The binder covers a surface of aminoglycoside N(3)-acetyltransferase made of loops, strands and helices, where a hydrophobic patch near the target's C-terminus is accompanied by aromatic side chains and many acidic ones.

Target sequence: MGEIILRGEFLMNELEKLGQDLARLGVKSGDAVLVHSSMKALGTGLTPEQVLDCLQTFLGEEGTLLVPALTYENVNQEHPKFDSQETQPCIGLLPRTFWKMPGVERSTHPTHSVCARGRLAHRLTVGHEMDDTAVGPHSPFMQLAVVGGKLLFIGDVLEACTFMHGIEAIVKPPCLRETPETYLVNGEARRYIGMSDFGWGSEFQRIGDILEEPDIRRGKLLEANAYLIDARALLAVGLMKMRAEPYSFVTDISQWI

Starting minibinder, 81 residues: MKITLKVNTLGGEEKEDVRFTDEKELEEKLKEFKEKSPEMKELKPNFDYYGQPYENYVARDENGKKIVIRVFIEGGDYDDY

Folding the sequences together gives this model.
Amino acid sequence: MGEIILRGEFLMNELEKLGQDLARLGVKSGDAVLVHSSMKALGTGLTPEQVLDCLQTFLGEEGTLLVPALTYENVNQEHPKFDSQETQPCIGLLPRTFWKMPGVERSTHPTHSVCARGRLAHRLTVGHEMDDTAVGPHSPFMQLAVVGGKLLFIGDVLEACTFMHGIEAIVKPPCLRETPETYLVNGEARRYIGMSDFGWGSEFQRIGDILEEPDIRRGKLLEANAYLIDARALLAVGLMKMRAEPYSFVTDISQWI
Amino acid sequence: MKITLKVNTLGGEEKEDVRFTDEKELEEKLKEFKEKSPEMKELKPNFDYYGQPYENYVARDENGKKIVIRVFIEGGDYDDY
């Protein structure tokens, strides 16, 4: 009995601290926020459900929580079948928890779907199937910029910034080659434009050094280093930088041997 | 656990696509590459265009042509993203 009460009080303190850290970082009630996360980086015993509930509660009834629901491990050219209701996200504790939670909507894309819950969830997810690239103009990632949303990185995971593929799709830097792909999406064959990057290593984390405050804010969420990026600024600055210097977000690996 | 090792030239020509279920088999295959290409070098892990993480190596093939070796490990800890 006493141990249970102390454990409950500890969990409430950690959740209250997470909420305070979100506010300090610059997240506001009513925001639309897409989350990339490392649960390990949080350094605590909070479950994915507790973290997701805290985020959703913080954003409030007017807010929207988005979590990428990537499926590239289980949906590929060898096994090209995607089903919005059946295909589990292949990576991330938050995605694998969130995608079946009540009220969550999922965009339609064979490898790069996004799950969302809240005020703008339908608005942000409904158009993705119109795109032939993973992060096209109707994707939840690019639509997040349209509505003035934010990207939250829980942990040092800027290198996993999927939004940057939308910038690549616009700029078409010479380090990428287009690769036609076909997937079976909810029972329908659909054609897509994939990309390959042989000879290059991705360096998306460099966007963190190019963005300036207040477009990027840095702080802590519990034990995790955290970053909050304005999506419109990410789009504008990323486009300018990549257009001016097309190799800014890659390393030429051919020079190592 | 599913391990996929893919070998491509810098221009994207596929040379090998091999699957393992066991890290020992992977280690043996990487040793074979190192023996044939002593200059083989491990680079920092990276992500492909789809966001899939891979262990990253560069080497040369039997004709001296530069190749990229990418090792994808699936079914592991799903903590990040």

All structures and outcomes here are computed, and none has been checked by experiment. Each candidate is compared with the reference, the best design so far, and its substitution is carried forward only if it improves on that design.

Problem: Binder loop residue L43 rests against the target's I253 and W256. What does L43I do?

Solution: It is predicted to be harmless. Isoleucine meets the same residues, so this patch seems to accept either branching pattern.

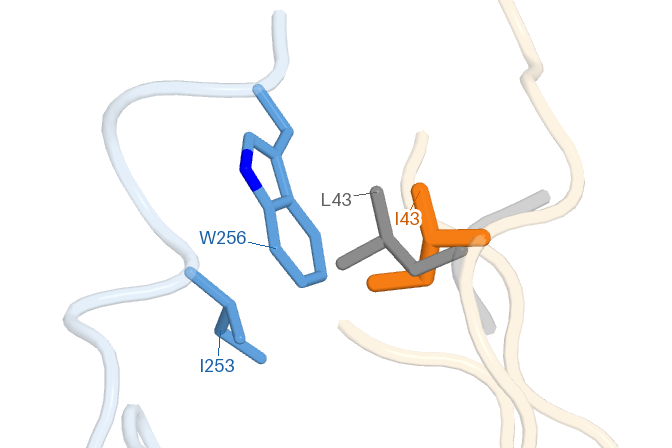
L43I beside target I253 and W256, with the old side chain gray, the new one orange and target residues blue. The close-ups each come from a single predicted structure, whose polar contacts are dashed; the description keeps to bonds found in a majority of the models.

Problem: Binder loop residue D79 touches target K40 and L93 and shares a backbone hydrogen bond with L93. How does D79E fare?

Solution: The predicted effect is neutral. The longer acid still touches both residues, which may be enough, although the backbone bond is lost and binder P53 leaves target I91.

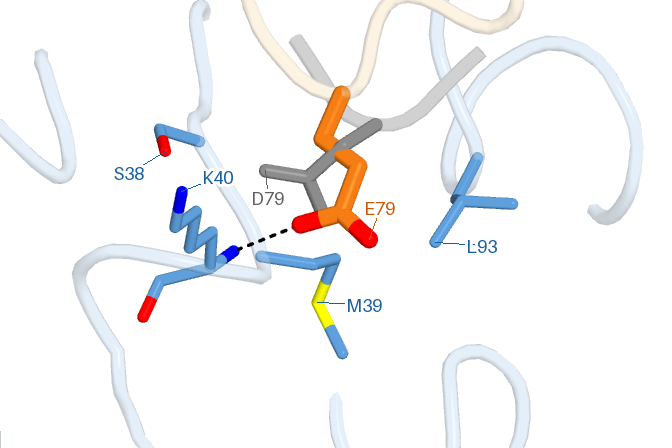
D79E with target S38, M39, K40 and L93.

Problem: E39, in a binder loop, lies against target I257. What follows from E39I?

Solution: The candidate is predicted to bind worse, and it cannot be placed reliably on the target. A hydrophobic partner for I257 sounds reasonable, but there are no trustworthy contacts to explain the result.

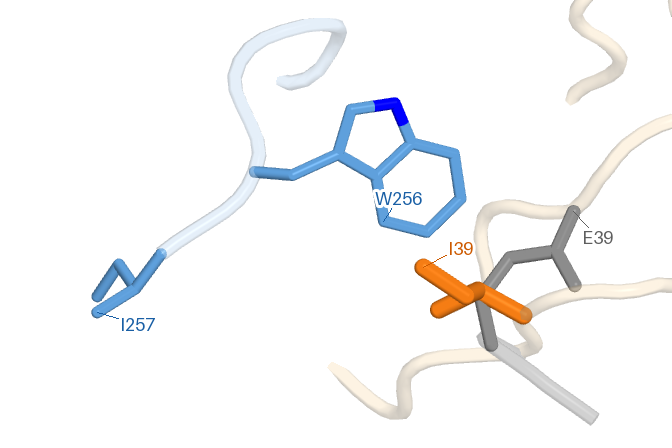
E39I near target W256 and I257.

Problem: Binder loop residue G11 only grazes target R177. What is the effect of G11E?

Solution: It is predicted to be helpful, and E11 enters the reference. Glutamate also just brushes R177, while binder Y49 gains contact with target A134. Attraction between opposite charges could contribute, but no salt bridge appears.

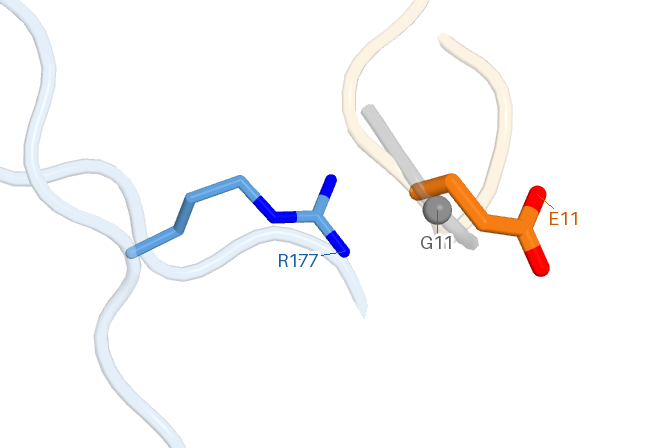
G11E next to target R177.

Problem: R60, on the binder's fourth strand, leans on target I257. How does the charge reversal R60E compare?

Solution: The predicted effect is negative. Glutamate holds no consistent contact with the target, perhaps because it lacks arginine's reach toward the end of the target chain.

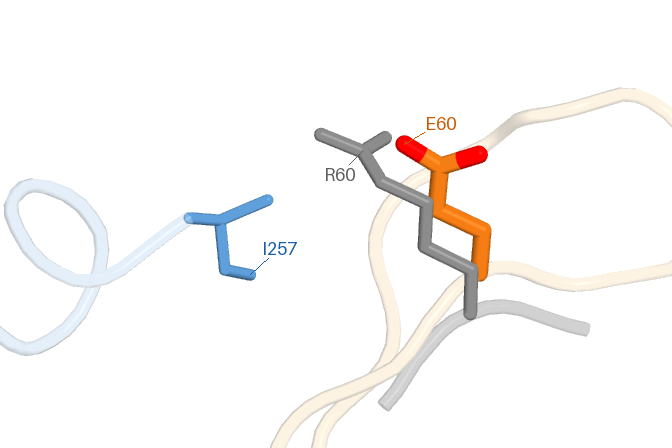
R60E with target I257.

Problem: K66, on the binder's fifth strand, touches target I257 and hydrogen-bonds to the backbone of S254. What happens with K66W?

Solution: This substitution is predicted to be harmful. Tryptophan keeps the I257 contact without the hydrogen bond, and nearby contacts shift, with binder L43 leaving target I253. The large ring may disturb the fit around this patch.

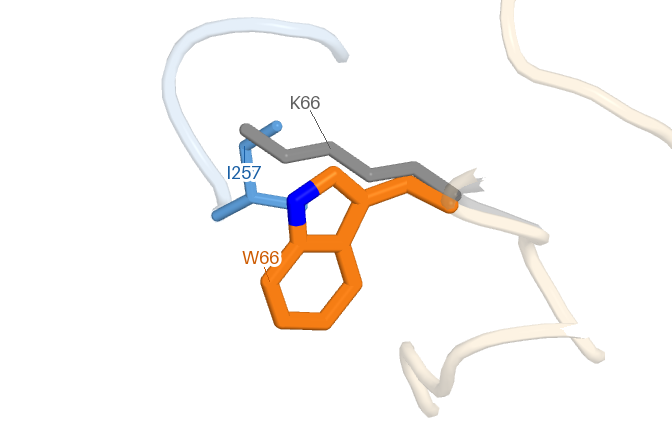
K66W at target I257, with the old binder laid onto the new pose.

Problem: Binder loop residue Y50 contacts target Y72, H112 and E181, hydrogen-bonding to E181 and, through its own backbone, to H112. What does Y50R do?

Solution: The candidate is predicted to bind worse. Arginine stays against Y72 and H112 and bonds to the Y72 backbone, but gives up E181 despite its opposite charge. Binder Y49 picks up E181 while losing its packing against target A134, H165 and L176, suggesting that tyrosine at position 50 helps seat the loop.

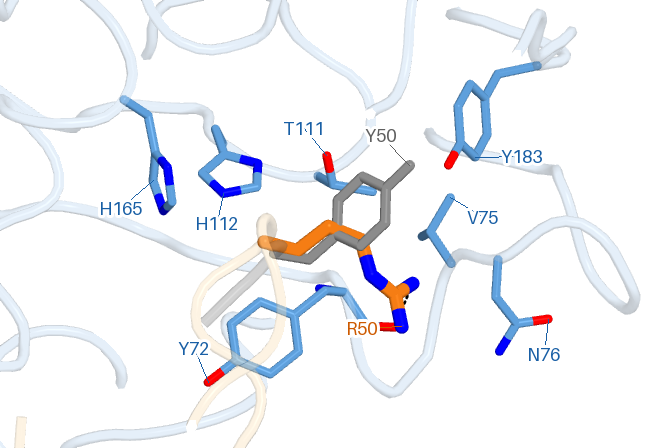
Y50R among target residues including Y72, T111, H112 and H165.

Problem: Binder K66 still touches target I257 and bonds to the S254 backbone. How does K66I fare?

Solution: The predicted effect is positive, and I66 joins E11 in the reference. Isoleucine keeps the I257 contact and forgoes the hydrogen bond. Farther away, binder Y49 gains hydrogen bonds to target H112 and A134, while Y50 trades target Y72 for T111. Given the tryptophan result, a compact hydrophobic side chain probably suits I257 better than a bulky or charged one.

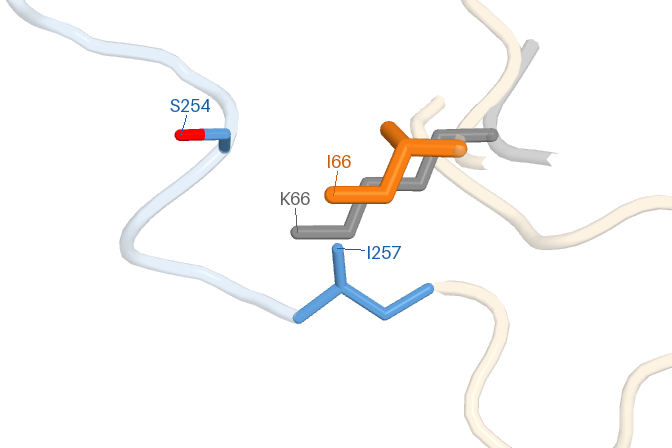
K66I beside target S254 and I257.

Problem: The binder's last residue, Y81, lies against target V157 and A160 and shares a backbone hydrogen bond with S37. What follows from Y81S?

Solution: It is predicted to be very harmful. Serine makes hydrogen bonds with target H36 and S37 but loses the hydrophobic packing. These polar contacts apparently cannot replace a ring that fills the space.

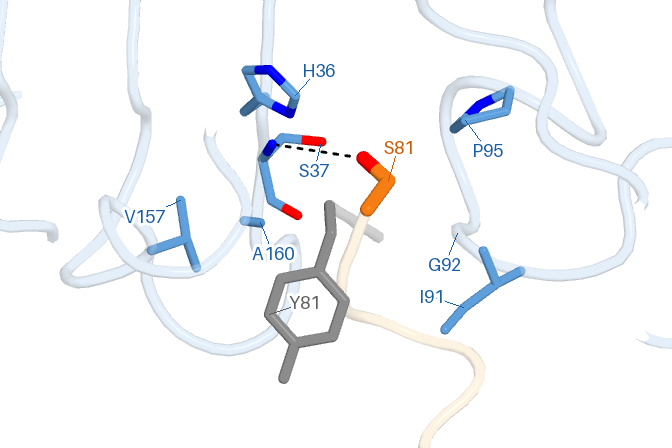
Y81S among target residues including H36, S37, V157 and A160.

Problem: Binder loop residue L10 touches target S254, and its backbone hydrogen-bonds to R177. What is the effect of L10W?

Solution: The candidate is predicted to bind far worse. Tryptophan instead meets target W200 and I253, with a backbone bond to W200, and binder R70 loses contact with target F198. Accommodating the larger side chain may shift the binder.

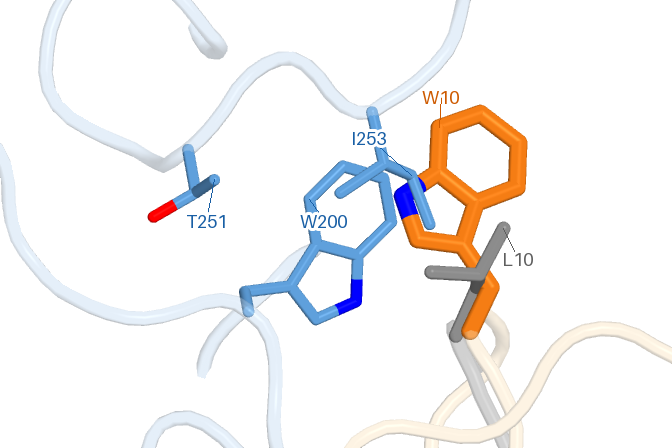
L10W with target W200, T251 and I253, the old binder laid onto the new pose.

Problem: R19, on the binder's second strand, forms a salt bridge with target E78. How does R19K compare?

Solution: Predicted binding is about the same. Lysine preserves the salt bridge, so either positive side chain appears to serve.

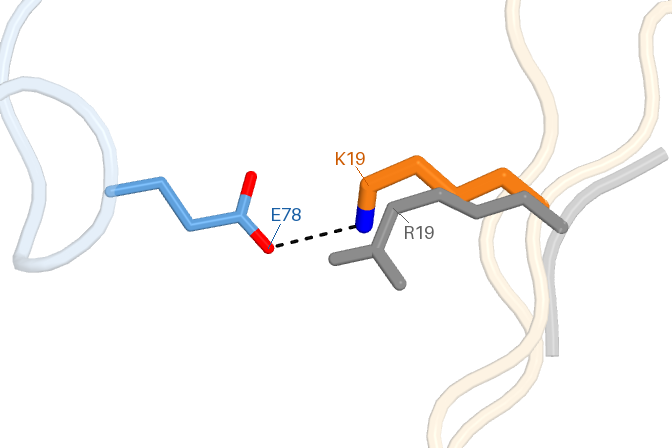
R19K opposite target E78.

Problem: N46, on the binder's third strand, sits against target G201 and S202 and hydrogen-bonds to the S202 backbone. What does N46Y do?

Solution: The predicted effect is neutral, so N46 stays. Tyrosine extends the packing to target E203 and I253 and hydrogen-bonds to E203 instead. The gains may simply offset the lost backbone bond.

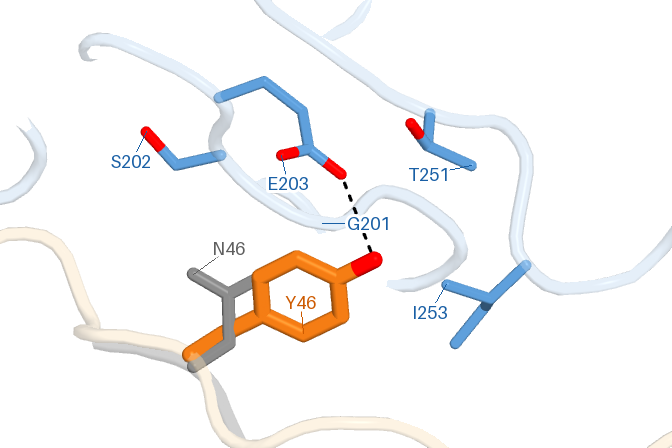
N46Y with target G201, S202, E203, T251 and I253.

Problem: Q52, on the binder's fourth strand, rests on target Y72. What happens with Q52R?

Solution: It is predicted to be harmless. Arginine rests on the same residue and forms no salt bridge, which may be why its charge adds nothing.

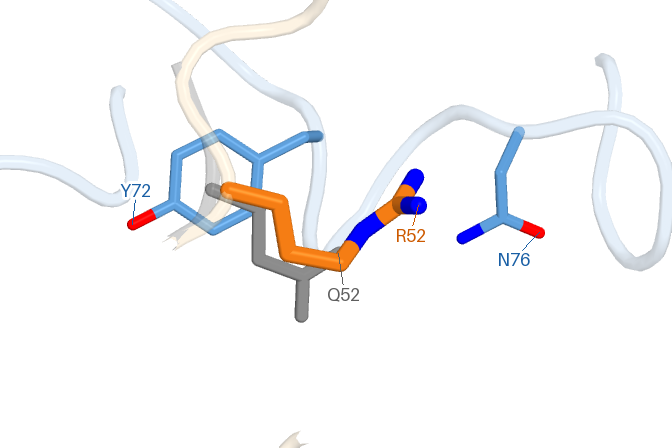
Q52R near target Y72 and N76.

Problem: F47, on the binder's third strand, contacts target E159. How does F47I fare?

Solution: The candidate is predicted to bind better and becomes the reference, carrying E11, I47 and I66. Isoleucine touches target A160 as well as E159, and binder Y81 exchanges target V157 for L70 and I91. The smaller, branched side chain may fit more closely and let the binder's tail settle.

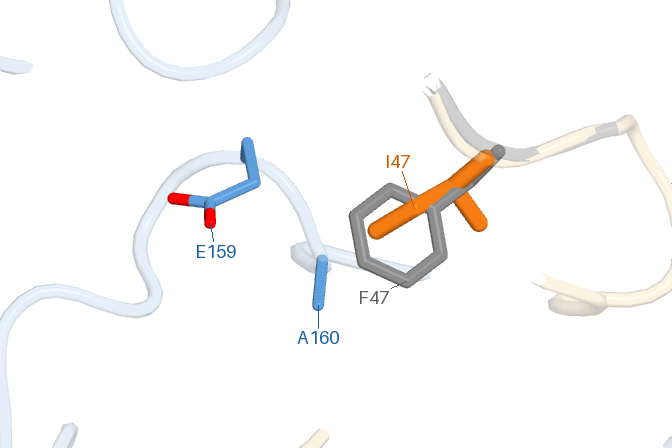
F47I against target E159 and A160.

Problem: D80, in the binder's tail, touches and hydrogen-bonds to target S38. What follows from D80L?

Solution: Predicted binding hardly changes. Leucine loses S38 but makes a backbone hydrogen bond with target G92, and binder D79 bonds to the backbone of target M39. These bonds may compensate.

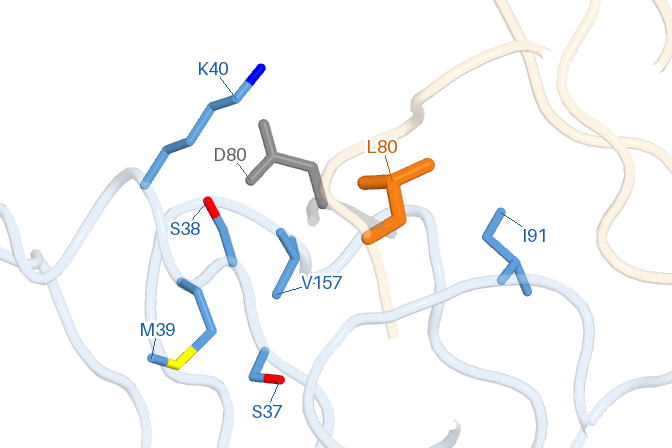
D80L among target residues including S38, M39 and I91.

Problem: Binder R19 still pairs with target E78 now that I47 is present. What does R19K do in this setting?

Solution: The substitution is again predicted to be harmless. The salt bridge survives, supporting the idea that charge matters more here than shape.

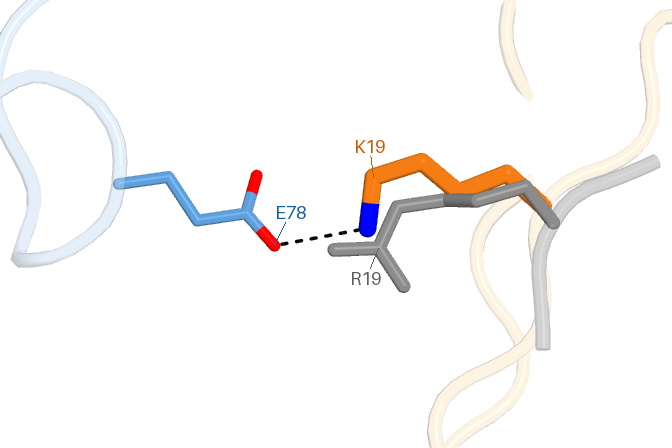
R19K with target E78.

Problem: Binder Q52 touches target Y72 in the current reference too. How does Q52R compare here?

Solution: The predicted effect is again neutral. Arginine keeps the Y72 contact, which either long polar side chain seems able to supply.

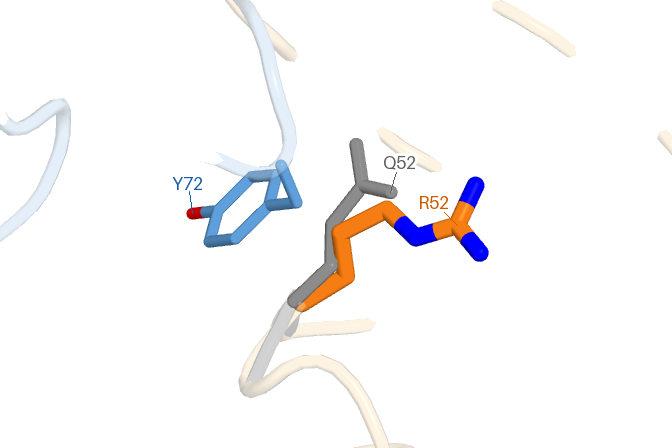
Q52R beside target Y72.

Problem: G51, on the binder's fourth strand, makes only glancing contact with target L70 and Y72. What is the effect of G51L?

Solution: The predicted effect is strongly negative, and no dependable binding arrangement emerges. Contacts therefore cannot explain it, but there may be no room for leucine, or the backbone may need a shape that glycine adopts more easily.

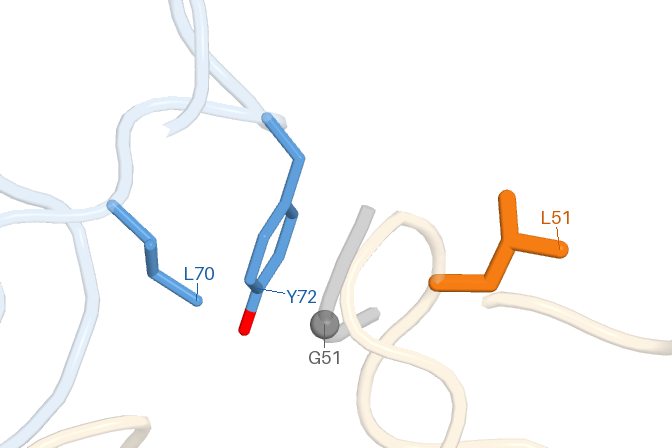
G51L near target L70 and Y72, with the variant laid onto the earlier design's pose.

The best design overall is G11E+F47I+K66I. It is predicted to bind far better than the start, with a confidently modelled interface.

Final sequence: MKITLKVNTLEGEEKEDVRFTDEKELEEKLKEFKEKSPEMKELKPNIDYYGQPYENYVARDENGKIIVIRVFIEGGDYDDY

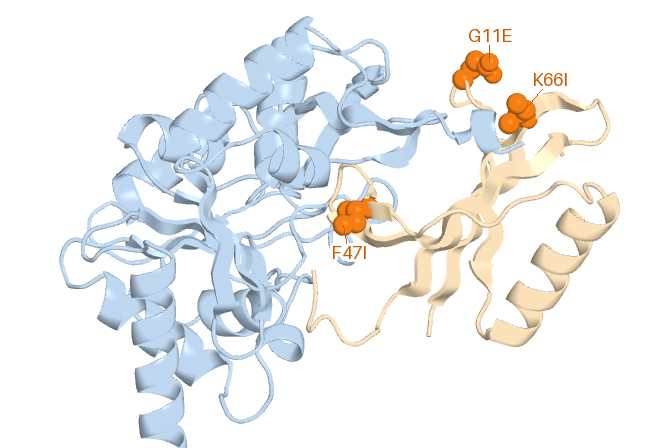
The whole final complex, with the target pale blue, the binder pale orange and the side chains that differ from the start as orange spheres.

Against this target, the predictions favor moderately sized hydrophobic side chains around the C-terminal stretch from I253 to I257: leucine at binder position 10, leucine or isoleucine at 43, and isoleucine at 66. Isoleucine is also preferred at 47, against target E159 and A160. Tyrosines carry other parts of the interface, with binder Y49 and Y50 around target H112, H165 and E181, and binder Y81 against target L70, I91 and A160.

Among the binder's polar positions, the predictions favor glutamate at 11 and 39 and arginine at 60, and accept arginine or lysine at 19, opposite target E78. Positions 46, 52, 79 and 80 tolerate the alternatives tried, without gain. The predictions argue against tryptophan at 10 or 66, isoleucine at 39, arginine at 50, an acid at 60, a small polar residue at 81, and a bulky replacement for G51.